Biochemist: An arginine juts from a helix of our target, between a hydrophobic patch and the C-terminal tail. The protein is ribosomal RNA large subunit methyltransferase H from Caldicellulosiruptor saccharolyticus, and the binder is a nanobody.

The target sequence is MIKVICVGTIKERYFKEAAEEYKKRLSRWTKIEEIEIKEEDENKYRNVEMLLKKEAEKILKHIKEGQYVVVFDINGTQLSSEEFAELLDRKVSKGEEIVFVIGGSNGLADAIKKRANLLISFSKLTFPHQLFRILVYEQIYRGFTIIKGIKYHK

The starting nanobody is EVQLVESGGGLVQPGRSLTLSCAASGFIVRFNFMGWYRQAPGKQRELVAAIVIGVKYYADSVKGRFTISRDNAKNSIYLQMNSLRPEDTALYYCAALSLSPDIKEYWGQGTQVTVSS

Predicted starting complex, target first:
């Protein structure tokens, strides 16, 4: 099973439709759940650390003690597509649940990074939140095509 | 060797149009992230438009005026820029993110767009 916890909301219709299409395609191979966490309002907090701590409380409610947690962080480890597929395959073959966490505009609290079993990075490029979520789904989908031995050139 | 080569920049008056082109070699545009970034003097580089797996993105500042497109036969992407404004003045970069076999970034050298009277 795959759970994707996202801080922030997709507002654009075509990004919503793309995310739904990926979840539909992935559902043929694994159970997938997406959880959106509302971003905290910067104006309600004295500093970013307090804002991120509040977001972390909401994120952690969706994470169980034994789950394998992967956090996307710019300073994380860059994995090849093959290495990412091996991670997915190793967890799915054991019937384990893998949880992906995508931070909001202000990033993620240290508590979430400490909970993570793995910190990974796609690239140093900056992406709008809605686009980044689509890239994450694309990488998960590519990972499963590698696991299943399907040639993917779309 | 991957190369991204931009063209089509120039000096234009407000309200006019330009088309930017990015030709890729050593890299298949159809299967990967392709984007146009821009950087004005003293500003941070920003994503203007992107295309990935048929999904298109536009920054709010350019929605309705700019259109990204892809020509798979020419292995190229384009940025049609209509109703140009002085604030669109920037160095425009073609960028790619290879998604397979490894995740890698590629950048072109940039093409200057200047919008002034």
């Amino acid at each position: 099973m795959i759970k994707v916890i996202c801080v922030g909301t997709i507002k654009e219709r075509y990004f919503k439709e793309a995310a739904e299409e990926y979840k539909k395609r992935l559902s043929r191979w694994t159970k997938i759940e997406e959880i959106e966490i509302k971003e905290e309002d910067e104006n309600k907090y004295r500093n970013v650390e307090m804002l991120l701590k509040k977001e972390a409380e909401k994120i952690l409610k969706h994470i169980k003690e034994g789950q394998y947690v992967v956090v996307f962080d710019i300073n994380g480890t860059q994995l090849s597509s093959e290495e990412f597929a091996e991670l997915l395959d190793r967890k799915v073959s054991k019937g384990e649940e893998i949880v992906f966490v995508i931070g909001g505009s202000n990033g993620l609290a240290d508590a979430i990074k400490k909970r993570a079993n793995l910190l990974i990075s796609f690239s140093k490029l900056t992406f709008p939140h809605q686009l980044f979520r689509i890239l994450v789904y694309e990488q998960i989908y590519r990972g499963f095509t590698i696991i299943k031995g399907i040639k993917y050139h779309k | 060797e991957v190369q991204l080569v931009e063209s089509g920049g120039g000096l234009v008056q407000p309200g006019r149009s330009l088309t930017l082109s990015c030709a890729a070699s050593g890299f298949i545009v159809r299967f990967n992230f392709m984007g146009w970034y821009r950087q004005a003097p003293g500003k941070q580089r920003e994503l203007v438009a992107a295309i990935v797996i048929g999904v298109k993105y536009y920054a709010d500042s350019v929605k309705g005026r700019f259109t990204i497109s892809r020509d798979n036969a020419k292995n190229s992407i384009y940025l049609q820029m209509n109703s140009l404004r002085p604030e669109d003045t920037a160095l425009y970069y073609c960028a790619a993110l290879s998604l397979s076999p490894d995740i890698k970034e590629y950048w072109g050298q940039g093409t200057q767009v200047t919008v002034s009277s």

Structural biologist: All structures and outcomes here are computational predictions from a structural model, plausible but not measured. Numbering runs sequentially along each chain, without an antibody scheme. Each mutant is compared with the parent sequence, the best design so far.

Biochemist: In the binder's CDR3, Glu105 hydrogen-bonds to the backbone of target Lys124 and rests against Leu125. What does Glu105 to Gly do?

Structural biologist: It ranks far lower and is dropped. The model cannot place this binder reliably. Glycine presumably removes an anchor and loosens the loop.

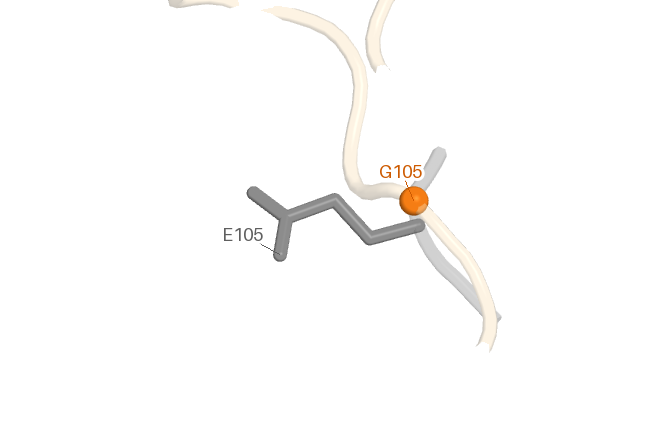
Glu105 to Gly is shown with the old binder overlaid on the new pose, old side chain gray and new residue orange, while target residues, blue elsewhere, are too distant to draw. The close-ups each come from a single predicted structure, whose polar contacts are dashed; only those that persist from model to model count as bonds in the text.

Biochemist: In CDR1, Phe31 touches target His153 and bonds through its backbone to Arg142, which the binder's Asn32 grazes. What about Phe31 to Asn with Asn32 to Gln?

Structural biologist: The calculation strongly disfavors the pair, so the parent sequence stays. No dependable pose emerges to show which mutation is responsible.

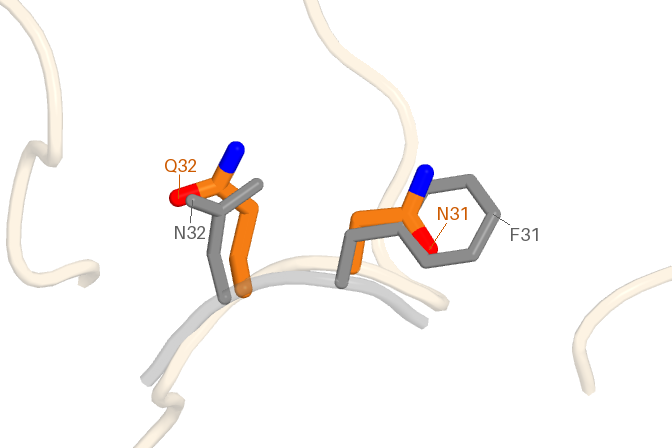
Phe31 to Asn and Asn32 to Gln are shown with the old binder overlaid on the new pose and no target residue in range.

Biochemist: Val52 in CDR2 just reaches target Leu131 and Leu135, while Ile103 in CDR3 meets target Phe122 and Gln139. How do Val52 to Leu and Ile103 to Pro fare?

Structural biologist: The modelled interaction gets stronger, and both are carried forward. Leu52 sits against target Ile134 and Leu135, and Pro103 keeps the Phe122 contact. Leucine may fill the hydrophobic patch better and proline may stiffen the loop, though this mutant cannot separate them.

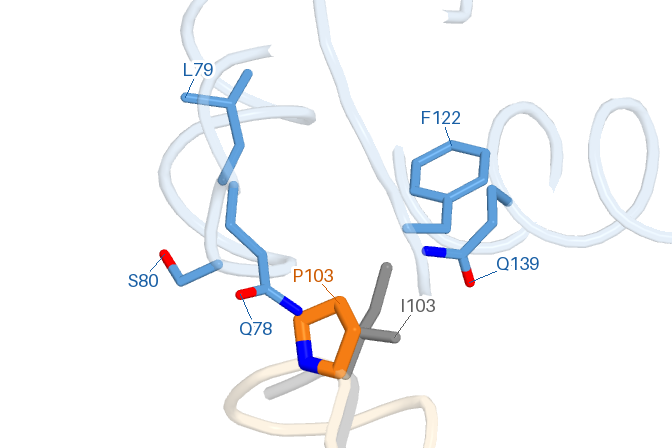
Ile103 to Pro appears beside target Gln78, Leu79, Ser80, Phe122 and Gln139.

Biochemist: Pro101 in CDR3 shares a backbone hydrogen bond with target Ser81. Suppose Pro101 to Lys accompanies Leu52 to Val at that hydrophobic patch?

Structural biologist: That comes out behind in the prediction, and neither is kept. Val52 touches target Leu135 but not Ile134. Lys101 retains the backbone bond and meets target Glu82, but lies near target Lys154. Lost packing or charge repulsion could be responsible.

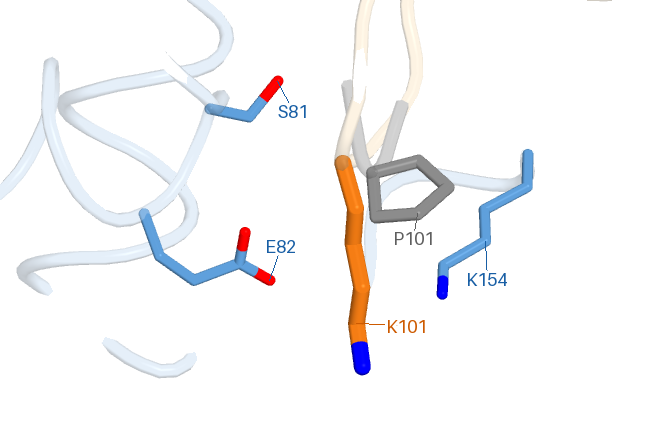
Pro101 to Lys is drawn with target Ser81, Glu82 and Lys154.

Biochemist: And Arg30 to Ser, at a CDR1 position with no lasting target contact?

Structural biologist: The ranking hardly moves, so Arg30 stays. Serine makes no stable contact either, suggesting that this side chain matters little to the interface.

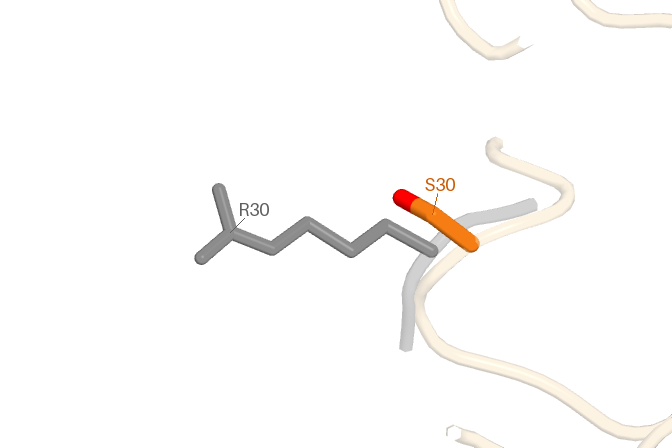
Arg30 to Ser is shown with no target residue near enough to draw.

Biochemist: Take Phe31 to Glu, Tyr58 to Leu and Asp102 to Asn. Phe31 contacts target Arg142 and His153, Tyr58 in CDR2 has no regular partner, and Asp102 in CDR3 leans on target Ser80.

Structural biologist: Together they are predicted to improve binding, giving a new parent sequence. Glu31 keeps the backbone bond to Arg142, Leu58 stays off the target, and Asn102 only brushes Ser80. An acid may suit the basic surroundings of target Arg142 and Lys154, but the contacts don't explain the gain or single out a mutation.

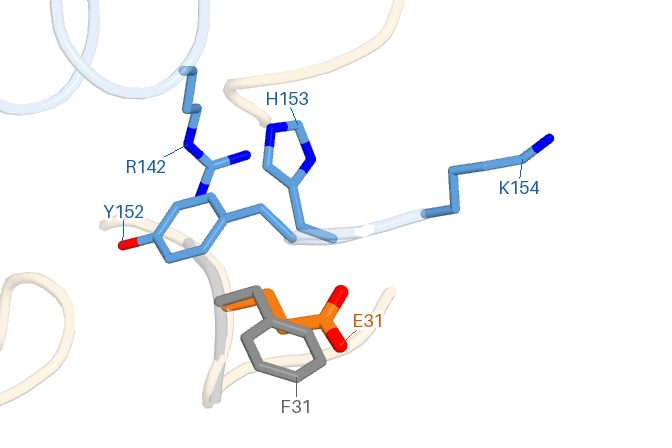
Phe31 to Glu appears with target Arg142, Tyr152, His153 and Lys154.

Biochemist: In CDR2, Ile53 lies against target Glu138, and Lys56 skims target Tyr14 and Phe15. What of Ile53 to Arg and Lys56 to Ile, plus Asn102 to Arg beside target Ser80?

Structural biologist: They rank about level with the parent sequence, which stands. Arg53 forms a salt bridge with Glu138 and bonds to target Tyr152, though it approaches the target's positive Arg142. The Ile56 backbone bonds to Tyr14, and Arg102 pairs with target Glu83. Gains and costs may cancel, since Glu31 loses its bond to Arg142.

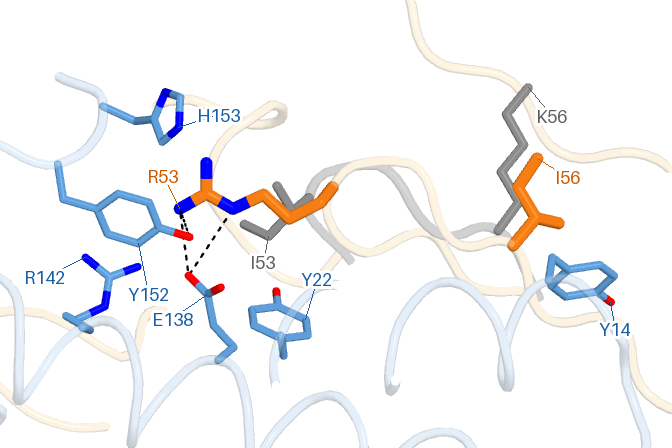
Ile53 to Arg and Lys56 to Ile are shown with target Tyr14, Glu138, Arg142 and Tyr152.

Biochemist: Leu52 now nestles among target Leu131, Ile134 and Leu135. What does Leu52 to Val do alone?

Structural biologist: The modelled interaction gets weaker, so leucine remains. Valine scarcely reaches Leu131 and Leu135, which suggests that leucine's extra length is what engages this helix.

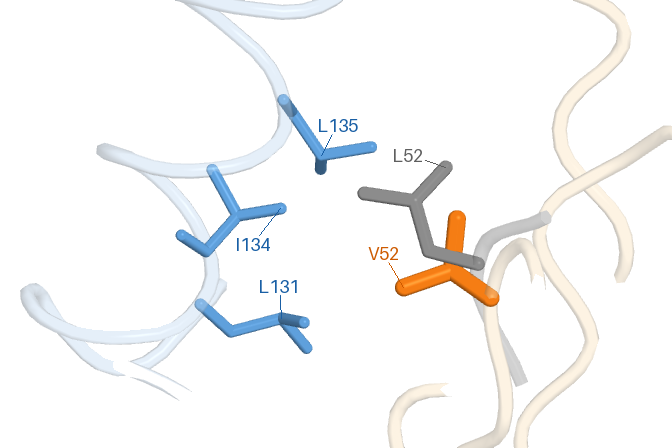
Leu52 to Val is drawn against target Leu131, Ile134 and Leu135.

Biochemist: Consider Val55 to Lys, Lys56 to Ser and Ser100 to Tyr. In CDR2, Val55 touches target Phe15 and Lys56 grazes it. Ser100 in CDR3 hydrogen-bonds to target Ser81, Arg142 and His153.

Structural biologist: This mutant comes out far behind in the prediction and is discarded. Lys55 leaves Phe15, and the Ser56 backbone bonds to target Tyr14. Tyr100 trades serine's bonds for one to target Glu82 and lies along Arg142 and Ile146. Charge at a hydrophobic spot and bulk in a polar niche are both plausible causes.

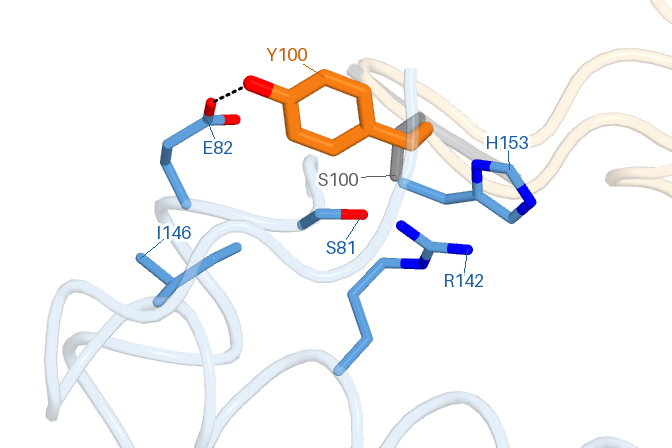
Ser100 to Tyr appears among target Ser81, Glu82, Arg142, Ile146 and His153.

Biochemist: Leu97 in CDR3 touches target Ser123 and Leu135. How does Leu97 to Thr compare?

Structural biologist: It is predicted to impair binding greatly, so Leu97 stays. Threonine hydrogen-bonds to Ser123 but loses Leu135. The polar bond apparently cannot replace that hydrophobic contact.

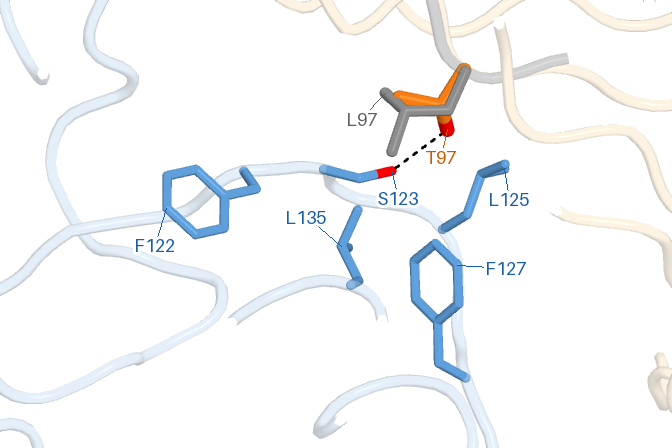
Leu97 to Thr is shown with target Phe122, Ser123, Leu125, Phe127 and Leu135.

Biochemist: What about Ile53 to Arg by itself, where isoleucine meets target Glu138?

Structural biologist: It ranks higher and becomes the parent sequence. Arg53 makes a salt bridge with Glu138, rests on target Tyr152 and bonds to its backbone. Those contacts probably outweigh repulsion from target Arg142, and the accompanying mutations in the earlier mutant seem to mask the benefit.

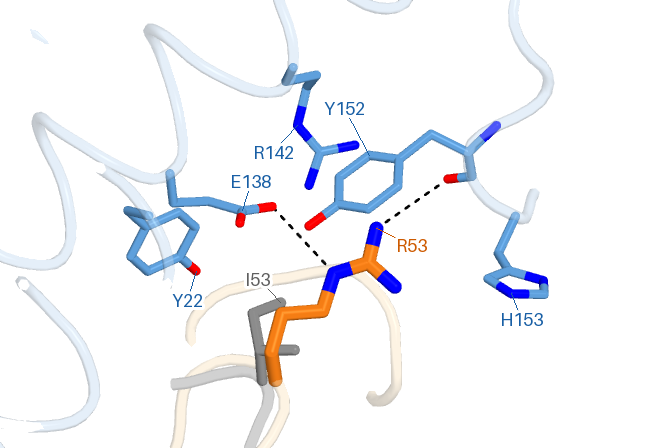
Ile53 to Arg is drawn with target Tyr22, Glu138, Arg142, Tyr152 and His153.

Biochemist: Glu105 now bonds to target Gln78, Ser123 and the Lys124 backbone, and touches Leu125. How does Glu105 to Gly fare in this setting?

Structural biologist: The calculation disfavors it, and glutamate is retained. Gly105 makes only glancing contact with Ser123 and Leu125, so the likely cost is the missing hydrogen-bond network.

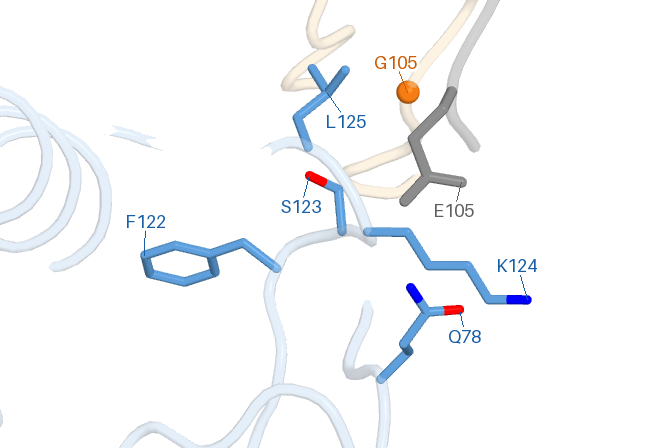
Glu105 to Gly appears beside target Gln78, Phe122, Ser123, Lys124 and Leu125.

Biochemist: In CDR2, Ala50 brushes target Leu131, Leu52 meets target Ile134, Leu135 and Glu138, and Tyr57 covers target Phe15, Pro128 and Leu131. What follows from Ala50 to Val, Leu52 to Glu and Tyr57 to Val?

Structural biologist: The modelled interaction gets much weaker, and none is kept. The binder's placement is too uncertain to read contacts. An acid facing hydrophobic residues and Glu138 could be costly, as could losing the aromatic ring or crowding position 50.

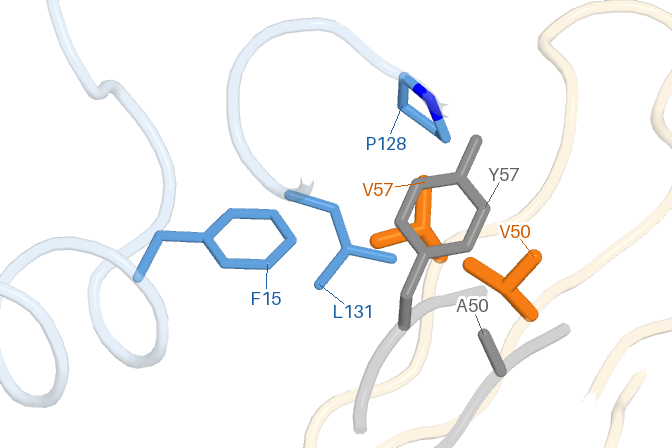
Tyr57 to Val and Ala50 to Val are shown with target Phe15, Pro128 and Leu131.

Biochemist: Arg53 engages target Glu138 and Tyr152, while Lys56 still skims target Tyr14 and Phe15. And Arg53 to Asn with Lys56 to Ile?

Structural biologist: The pair ranks lower, leaving the parent sequence in place. Asn53 hydrogen-bonds to target Tyr22, Glu138 and Tyr152, and Ile56 hardly meets Phe15. Neutral bonds may not match arginine's charge and reach, although Ile56 could contribute.

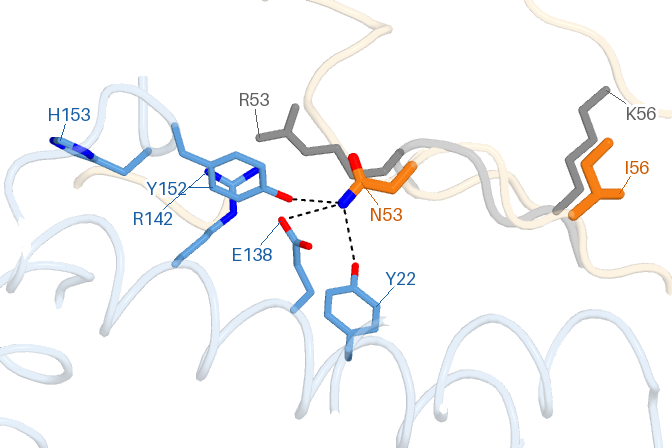
Arg53 to Asn and Lys56 to Ile appear with target Tyr22, Glu138, Arg142 and Tyr152.

Biochemist: Glu31 contacts target Arg142, His153 and Lys154. In CDR3, Leu99 bonds backbone to backbone with target Ser81 and touches Phe122 and Gln139, while Pro101 grazes target Ser80 and Glu82. What of Glu31 to Asn, Leu99 to Tyr and Pro101 to Gln?

Structural biologist: The prediction is essentially unchanged, so they are not adopted. Asn31 preserves the bonds to Arg142 and Lys154, Tyr99 bonds to Ser81 and Gln139, and Gln101 stays peripheral. Arg53 loses its salt bridge but still touches target Glu138, so the exchanges may balance.

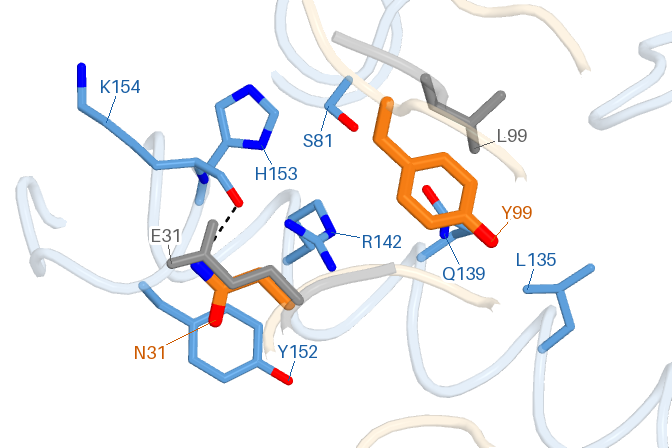
Leu99 to Tyr and Glu31 to Asn are drawn with target Ser81, Gln139, Arg142 and Lys154.

Biochemist: Which design ranks highest overall?

Structural biologist: The one carrying Phe31 to Glu, Val52 to Leu, Ile53 to Arg, Tyr58 to Leu, Asp102 to Asn and Ile103 to Pro. It ranks far above the start, with moderate confidence in its predicted interface.

Its sequence is EVQLVESGGGLVQPGRSLTLSCAASGFIVRENFMGWYRQAPGKQRELVAAILRGVKYLADSVKGRFTISRDNAKNSIYLQMNSLRPEDTALYYCAALSLSPNPKEYWGQGTQVTVSS

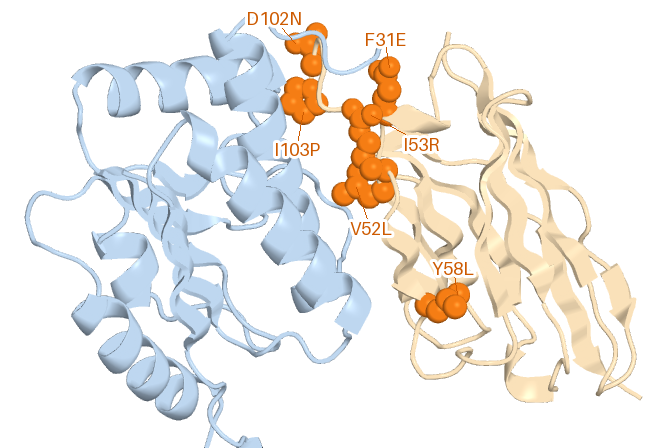
The whole final complex shows the target in pale blue and the binder in pale orange, with side chains that differ from the start as orange spheres.

Biochemist: So what does this target want from a binder?

Structural biologist: The predictions favor leucine-sized hydrophobic side chains at binder positions 52 and 97, both reaching target Leu135. They favor arginine at 53, facing target Glu138 and Tyr152, and glutamate at 105, bonding to the target loop around Ser123. Single mutations support each choice.

Evidence from combined mutations is less direct, but points to keeping Val55 and Tyr57 against target Phe15, and a small polar residue at binder position 100. Framework residues Tyr37, Leu47 and Trp107 cover the target loop from Leu125 to Pro128, though no mutant probes them. The calculation disfavors shortening Leu52, putting threonine at 97 or stripping the side chain from 105, and it hints that charges should be kept off the hydrophobic patch.